Student: The target is an RNA-binding protein from Bacteroidota: MEFSLQGKPHIELNKLLKLLSIAESGGAANQMISDGHILRNSKIETRKRCKLIIGDVIAIQDQDVTILITT

The starting antibody Fv is: VH: QVQLVQSGAEVKKPGASVKVSCKASGYNFILHFMHWVRQAPGQGLEWMGRINPLSGITKYAPRLQDRVTMTRDTSTSTVYMELSSLRSEDTAVYYCARGTVEGLNKELLKDYWGQGTTVTVSS VL: DVVMTQSPLSLPVTLGQPASISCKSSQSLDPSNPNTGLNWFQQRPGQSPRRLIYKISNRFSGVPDRFSGSGSGTDFTLKISRVEAEDVGVYYCMQKLGTLRTFGQGTRLEIK

A model of the two together, with the target as the first chain:
Amino acid sequence: MEFSLQGKPHIELNKLLKLLSIAESGGAANQMISDGHILRNSKIETRKRCKLIIGDVIAIQDQDVTILITT
Amino acid sequence: QVQLVQSGAEVKKPGASVKVSCKASGYNFILHFMHWVRQAPGQGLEWMGRINPLSGITKYAPRLQDRVTMTRDTSTSTVYMELSSLRSEDTAVYYCARGTVEGLNKELLKDYWGQGTTVTVSS
Amino acid sequence: DVVMTQSPLSLPVTLGQPASISCKSSQSLDPSNPNTGLNWFQQRPGQSPRRLIYKISNRFSGVPDRFSGSGSGTDFTLKISRVEAEDVGVYYCMQKLGTLRTFGQGTRLEIK
């Protein structure tokens, strides 16, 4: 799926997971990230507040979709 | 307008291989995982595996991992499932299915299935 | 391997009456993990399967509210509050644990 930044320079990874309801809470999002369930640009990302920019590709190992960050 | 169109029915002999195609349209092909599920006549559903079309990374059901290969061609938006060393018990309808995000956005909560491909393995 | 066991395997029901289908998992499902969950599928005669319920109790788009899911741990239930003729078919639970998916053996719902 595509996620538009809507003119913002970035979104934090944990906030993205919560906003899309992939995680129920900020705490759940942080746990998913620290447990290594998130790939950013095909590499495991453990930084909870990682700043995602246009062109970043987010995969969640147990979900059926890849998120592309767009304008 | 999401469509998954599978290749036609196949008849194979034991020991052969079969390769079923699933052509996707109406969405961004690389952003959605593709699953394969089969159903033998009069029997239940069996999940075979999935592929991430972006990376080509696959996960297979343990019972099938030695015989199944899933690949994709991003230039044609097509996923392939190949099953080798066919046996009579591999006679089934084979489905491709597009996954979705499970979350609060109910407008995105739609699964899409191919029409199914009948594979018959007989001597 | 995770095994999903459904009961009953055959469920004859009178139109307008409730129906209940049980699914038991060989491993506990952790509802706090968003990548783990129990799904329910319906397959009508001659059709592809469709997903009814995800994450134990959430209805999929276009699924009537007479369908409800519940359960926790290893024990899960699909209920139909009033069975209609269009509900004839086979119902599968499916466990989603990590990257693996496992279907139950199915429950055939028929109208008496």

Tutor: Every structure and every effect on binding here is a computed prediction, with nothing measured.

Student: With each chain numbered sequentially, what does HC F33→K + HC T100→R do?

Tutor: HC F33 lies against the target's Q63 and D64, sharing a backbone hydrogen bond with D64, while HC T100 grazes both. This step is expected to hurt. The variant cannot be placed reliably on the target, so no contacts explain the loss.

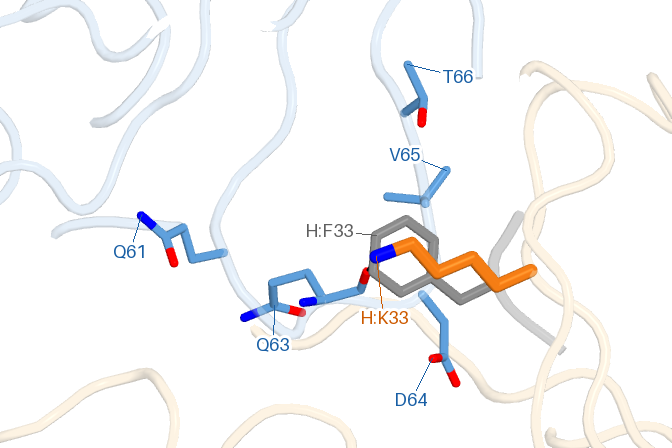
HC F33→K, with the old side chain gray, the new one orange, and target Q61, Q63, D64, V65 and T66 blue. Here and below, any dashes link polar atoms that lie close in one sampled model; the discussion ignores those that don't recur across predictions.

Student: What about LC P31→H?

Tutor: The proline makes no lasting target contact, and binding is expected to stay about level. Histidine makes none either, although LC N35 gains hydrogen bonds to target Q61 and Q63. The start remains the baseline.

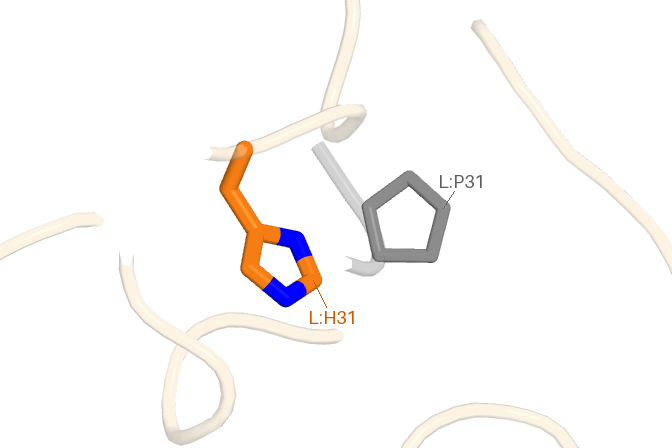
LC P31→H, with the old binder overlaid on the new pose and no target residue near enough to draw.

Student: And HC I30→L + HC R50→K?

Tutor: HC I30 brushes target T66, and HC R50 has no steady partner. The pair is expected to help and becomes the baseline. Leucine still only brushes T66, but lysine forms a salt bridge with target D64 and a hydrogen bond to the Q61 backbone, making it the likelier contributor. HC F33 and HC N52 also engage Q61, while HC L31 releases T66.

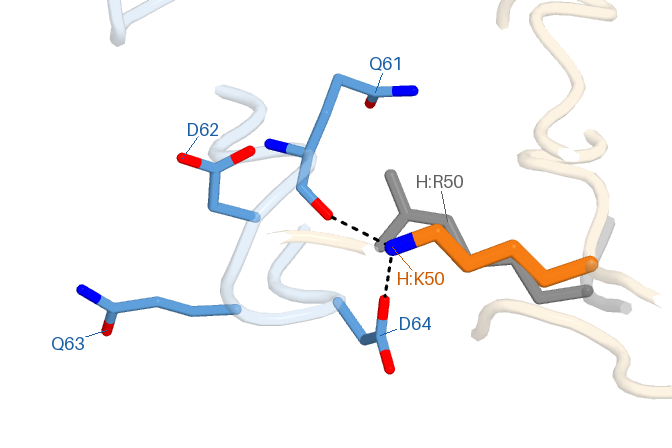
HC R50→K beside target Q61, D62, Q63 and D64.

Student: How does HC E102→I + LC N35→S fare?

Tutor: HC E102 has no regular contact, while LC N35 hydrogen-bonds to target Q63. The combination is expected to hurt. Isoleucine only skims target I22 and Q63, and serine bonds to D62 instead. HC F33 and HC N52 lose their hold on target Q61, which may be the cost.

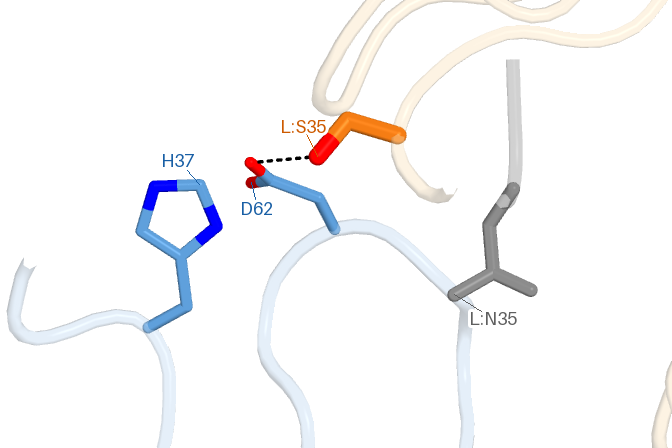
LC N35→S near target H37 and D62, with the old binder overlaid on the new pose.

Student: What happens with HC L31→S + LC S32→K?

Tutor: HC L31 rests against target M1 and L68, and LC S32 has no stable contact. This is expected to hurt badly. No dependable pose emerges. Losing leucine's nonpolar packing is a plausible cause, but the two substitutions cannot be separated.

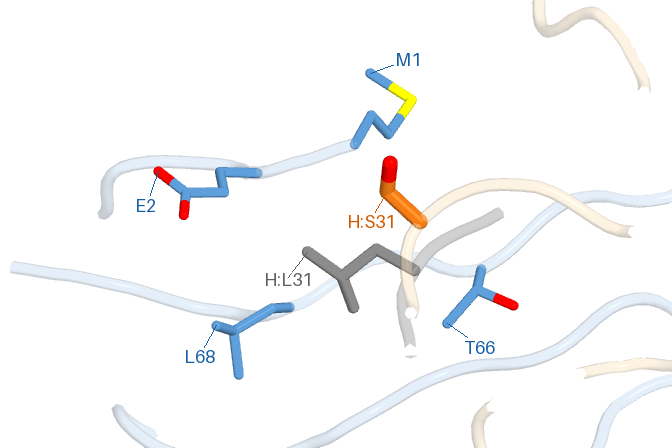
HC L31→S overlaid on the earlier pose, near target M1, E2, T66 and L68.

Student: And LC N35→S + LC T99→R?

Tutor: LC N35 bonds to target Q63, and LC T99 sits against D62. Together the substitutions are expected to help, and both join the baseline. Serine makes only light contact with D62 and Q63, while arginine lies along target Q61 and D62 and forms a salt bridge with the latter. Pairing that acidic side chain with a positive charge probably matters, though arginine is not tested alone.

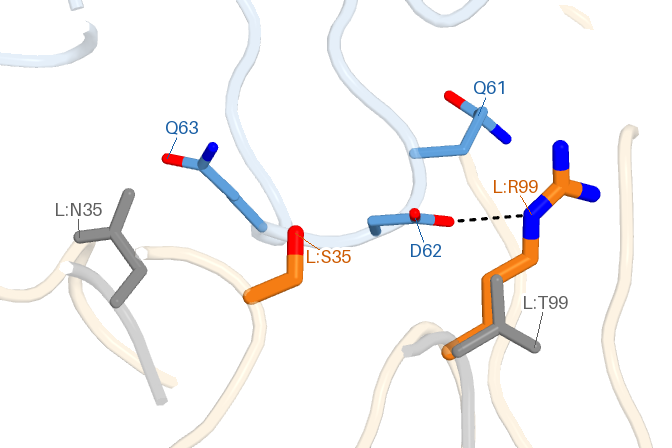
LC N35→S + LC T99→R near target Q61, D62 and Q63, with the old binder overlaid on the new pose.

Student: What comes of HC L31→N + LC S35→N?

Tutor: HC L31 now contacts target L68, and LC S35 grazes D62 and Q63. The step is expected to hurt severely, and the binder's placement is uncertain. Earlier baselines accommodate LC N35, so suspicion falls on putting a polar residue at HC 31 again.

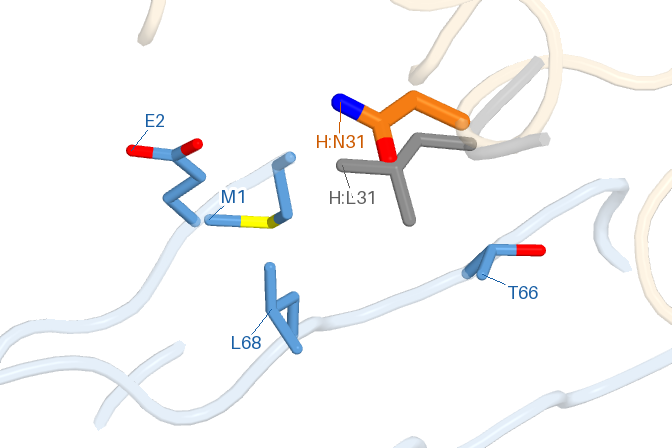
HC L31→N overlaid on the earlier pose, near target M1, E2, T66 and L68.

Student: How about HC H35→F + LC R99→T?

Tutor: HC H35 hydrogen-bonds to target D64, while LC R99 holds Q61 and D62. Replacing both is expected to hurt greatly. Neither new residue keeps a steady contact, and the binder shifts, losing further contacts with Q61. Phenylalanine cannot supply histidine's hydrogen bond and threonine has no charge, so either could be responsible.

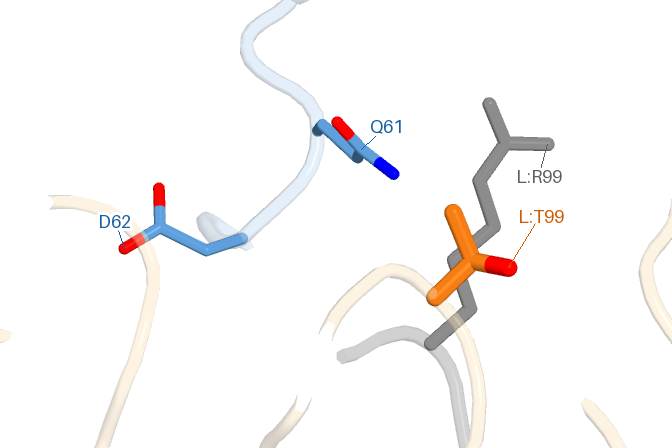
LC R99→T beside target Q61 and D62.

Student: What does HC K50→R do alone?

Tutor: The lysine links target D64 with the Q61 backbone, and reverting it is expected to hurt sharply. Arginine keeps the salt bridge but loses the backbone bond. The pose shifts, and HC F33 and HC N52 also leave Q61. Charge alone seems insufficient, and lysine's compact tip probably fits better than arginine's broad one.

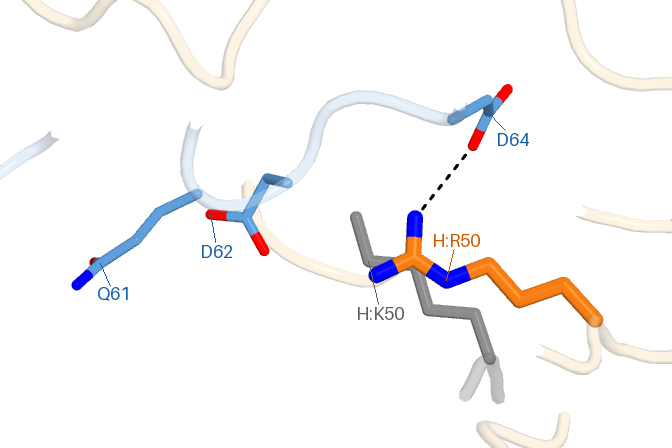
HC K50→R beside target Q61, D62 and D64.

Student: And LC G98→E + LC R101→W?

Tutor: LC G98 lightly touches target D62, and LC R101 forms a salt bridge with D64. This pair is expected to hurt a great deal. Glutamate finds no steady partner, tryptophan merely brushes D64, and the binder moves. Removing a positive charge and adding a negative one likely suits this acidic patch poorly.

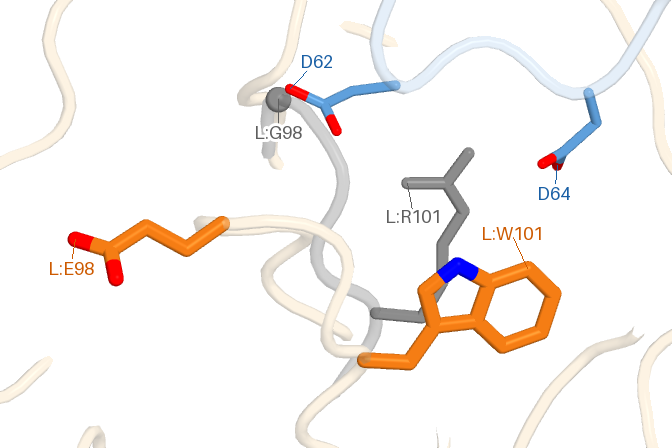
LC G98→E + LC R101→W near target D62 and D64.

Student: What about HC F33→T + HC K50→R?

Tutor: HC F33 packs against target Q61, D64 and V65, while HC K50 bonds to Q61 and D64. The change is expected to hurt markedly. Threonine hydrogen-bonds to D64, and arginine reaches D64 and the D62 backbone. However, the pose shifts, HC N52 loses Q61, and HC L54 leaves target V57. Since HC K50→R is so damaging alone, threonine's share is unclear.

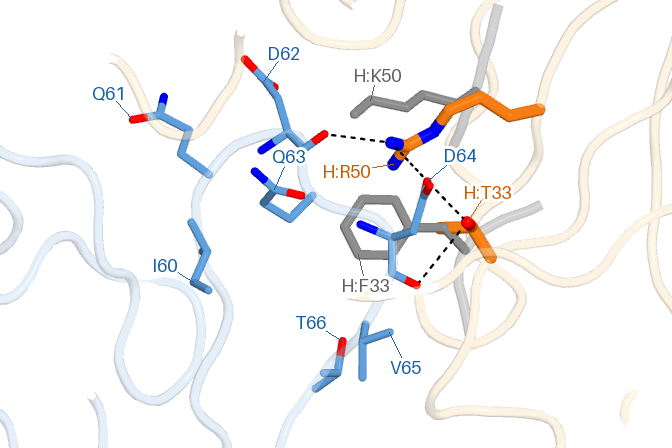
HC F33→T + HC K50→R along target I60 through T66.

Student: How does LC K96→R + LC G98→Y turn out?

Tutor: Both old residues skim target D62, and LC K96 also skims Q63. The step is expected to hurt heavily. Arginine bonds to the D62 backbone and tyrosine meets target H37, but LC R99 loses its salt bridge to D62. The bulkier neighbours may disturb that pairing.

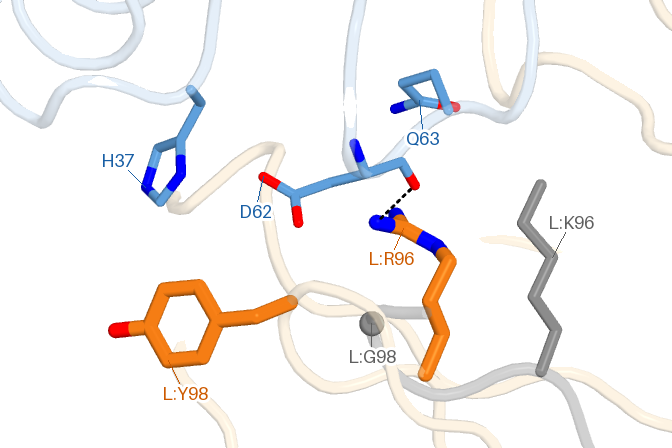
LC K96→R + LC G98→Y near target H37, D62 and Q63.

Student: And HC L54→F?

Tutor: The leucine rests on target V57. This substitution is expected to help greatly and enters the baseline. Phenylalanine keeps V57 and adds target N41, while HC L104 gains packing against target V65. The broad ring probably covers this surface more fully.

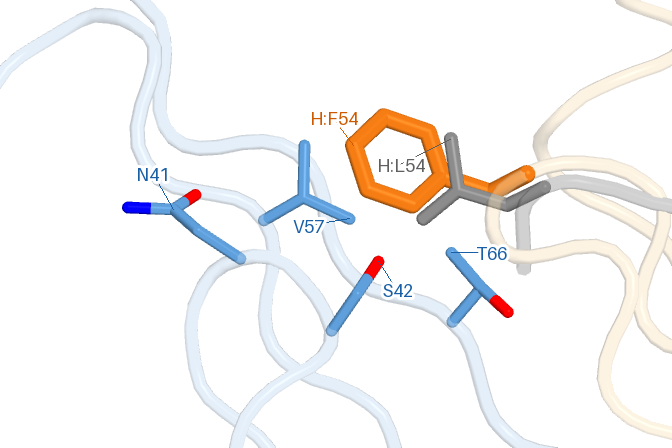
HC L54→F beside target N41, S42, V57 and T66.

Student: What does HC F54→Y do?

Tutor: HC F54 spans target N41 and V57, and adding a hydroxyl is expected to hurt. Tyrosine retains V57 but loses N41, perhaps because its polar tip keeps the ring from settling in the same way.

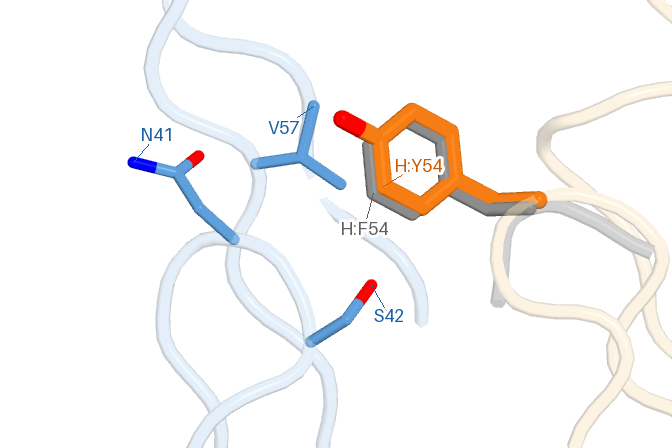
HC F54→Y beside target N41, S42 and V57.

Student: And LC G98→R?

Tutor: The glycine just reaches target D62. Arginine is expected to make little difference, so the baseline stands. It forms a salt bridge with D62, but LC S35 loses its packing there and HC L104 leaves target L20, possibly cancelling the gain.

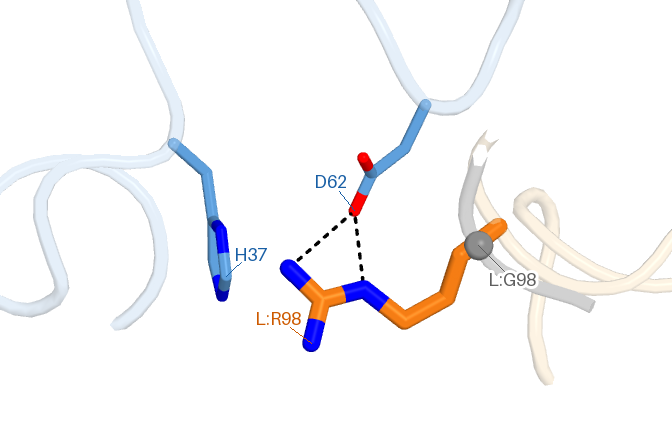
LC G98→R near target H37 and D62.

Student: Which design is best overall?

Tutor: The one carrying HC I30→L + HC R50→K + HC L54→F + LC N35→S + LC T99→R, which is predicted to bind far better than the start: VH: QVQLVQSGAEVKKPGASVKVSCKASGYNFLLHFMHWVRQAPGQGLEWMGKINPFSGITKYAPRLQDRVTMTRDTSTSTVYMELSSLRSEDTAVYYCARGTVEGLNKELLKDYWGQGTTVTVSS VL: DVVMTQSPLSLPVTLGQPASISCKSSQSLDPSNPSTGLNWFQQRPGQSPRRLIYKISNRFSGVPDRFSGSGSGTDFTLKISRVEAEDVGVYYCMQKLGRLRTFGQGTRLEIK

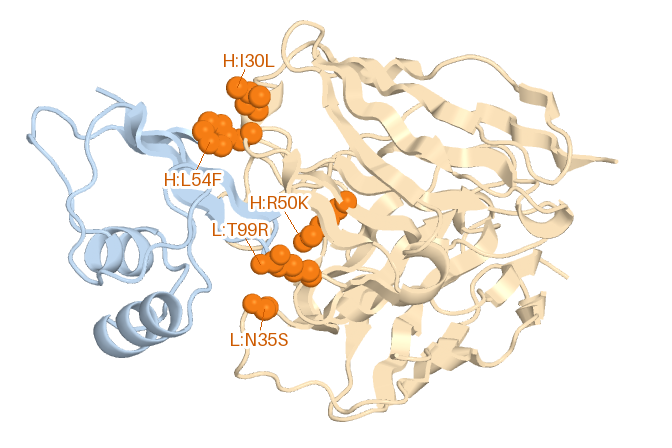
The final complex, with the target pale blue, the binder pale orange, and side chains that differ from the start as orange spheres.

Student: So what does this target want from a binder?

Tutor: The predictions favor well-fitted polar partners for the target's Q61 to D64 stretch. HC K50, HC H35 and LC R101 surround D64, LC R99 pairs with D62, and HC K50 and HC N52 hydrogen-bond to Q61. They also favor nonpolar packing nearby: HC F33 on target Q61, D64 and V65, HC F54 on N41 and V57, HC L31 on L68, and HC L104 on M1, L20, I22 and V65.

Single substitutions give the clearest preferences, for lysine over arginine at HC 50 and phenylalanine over leucine or tyrosine at HC 54. Paired substitutions argue more tentatively against polar residues at HC 31 and against removing the partners of D62 and D64. Avoid adding contacts at the expense of the hold on Q61, which weakens in many of the poorer variants.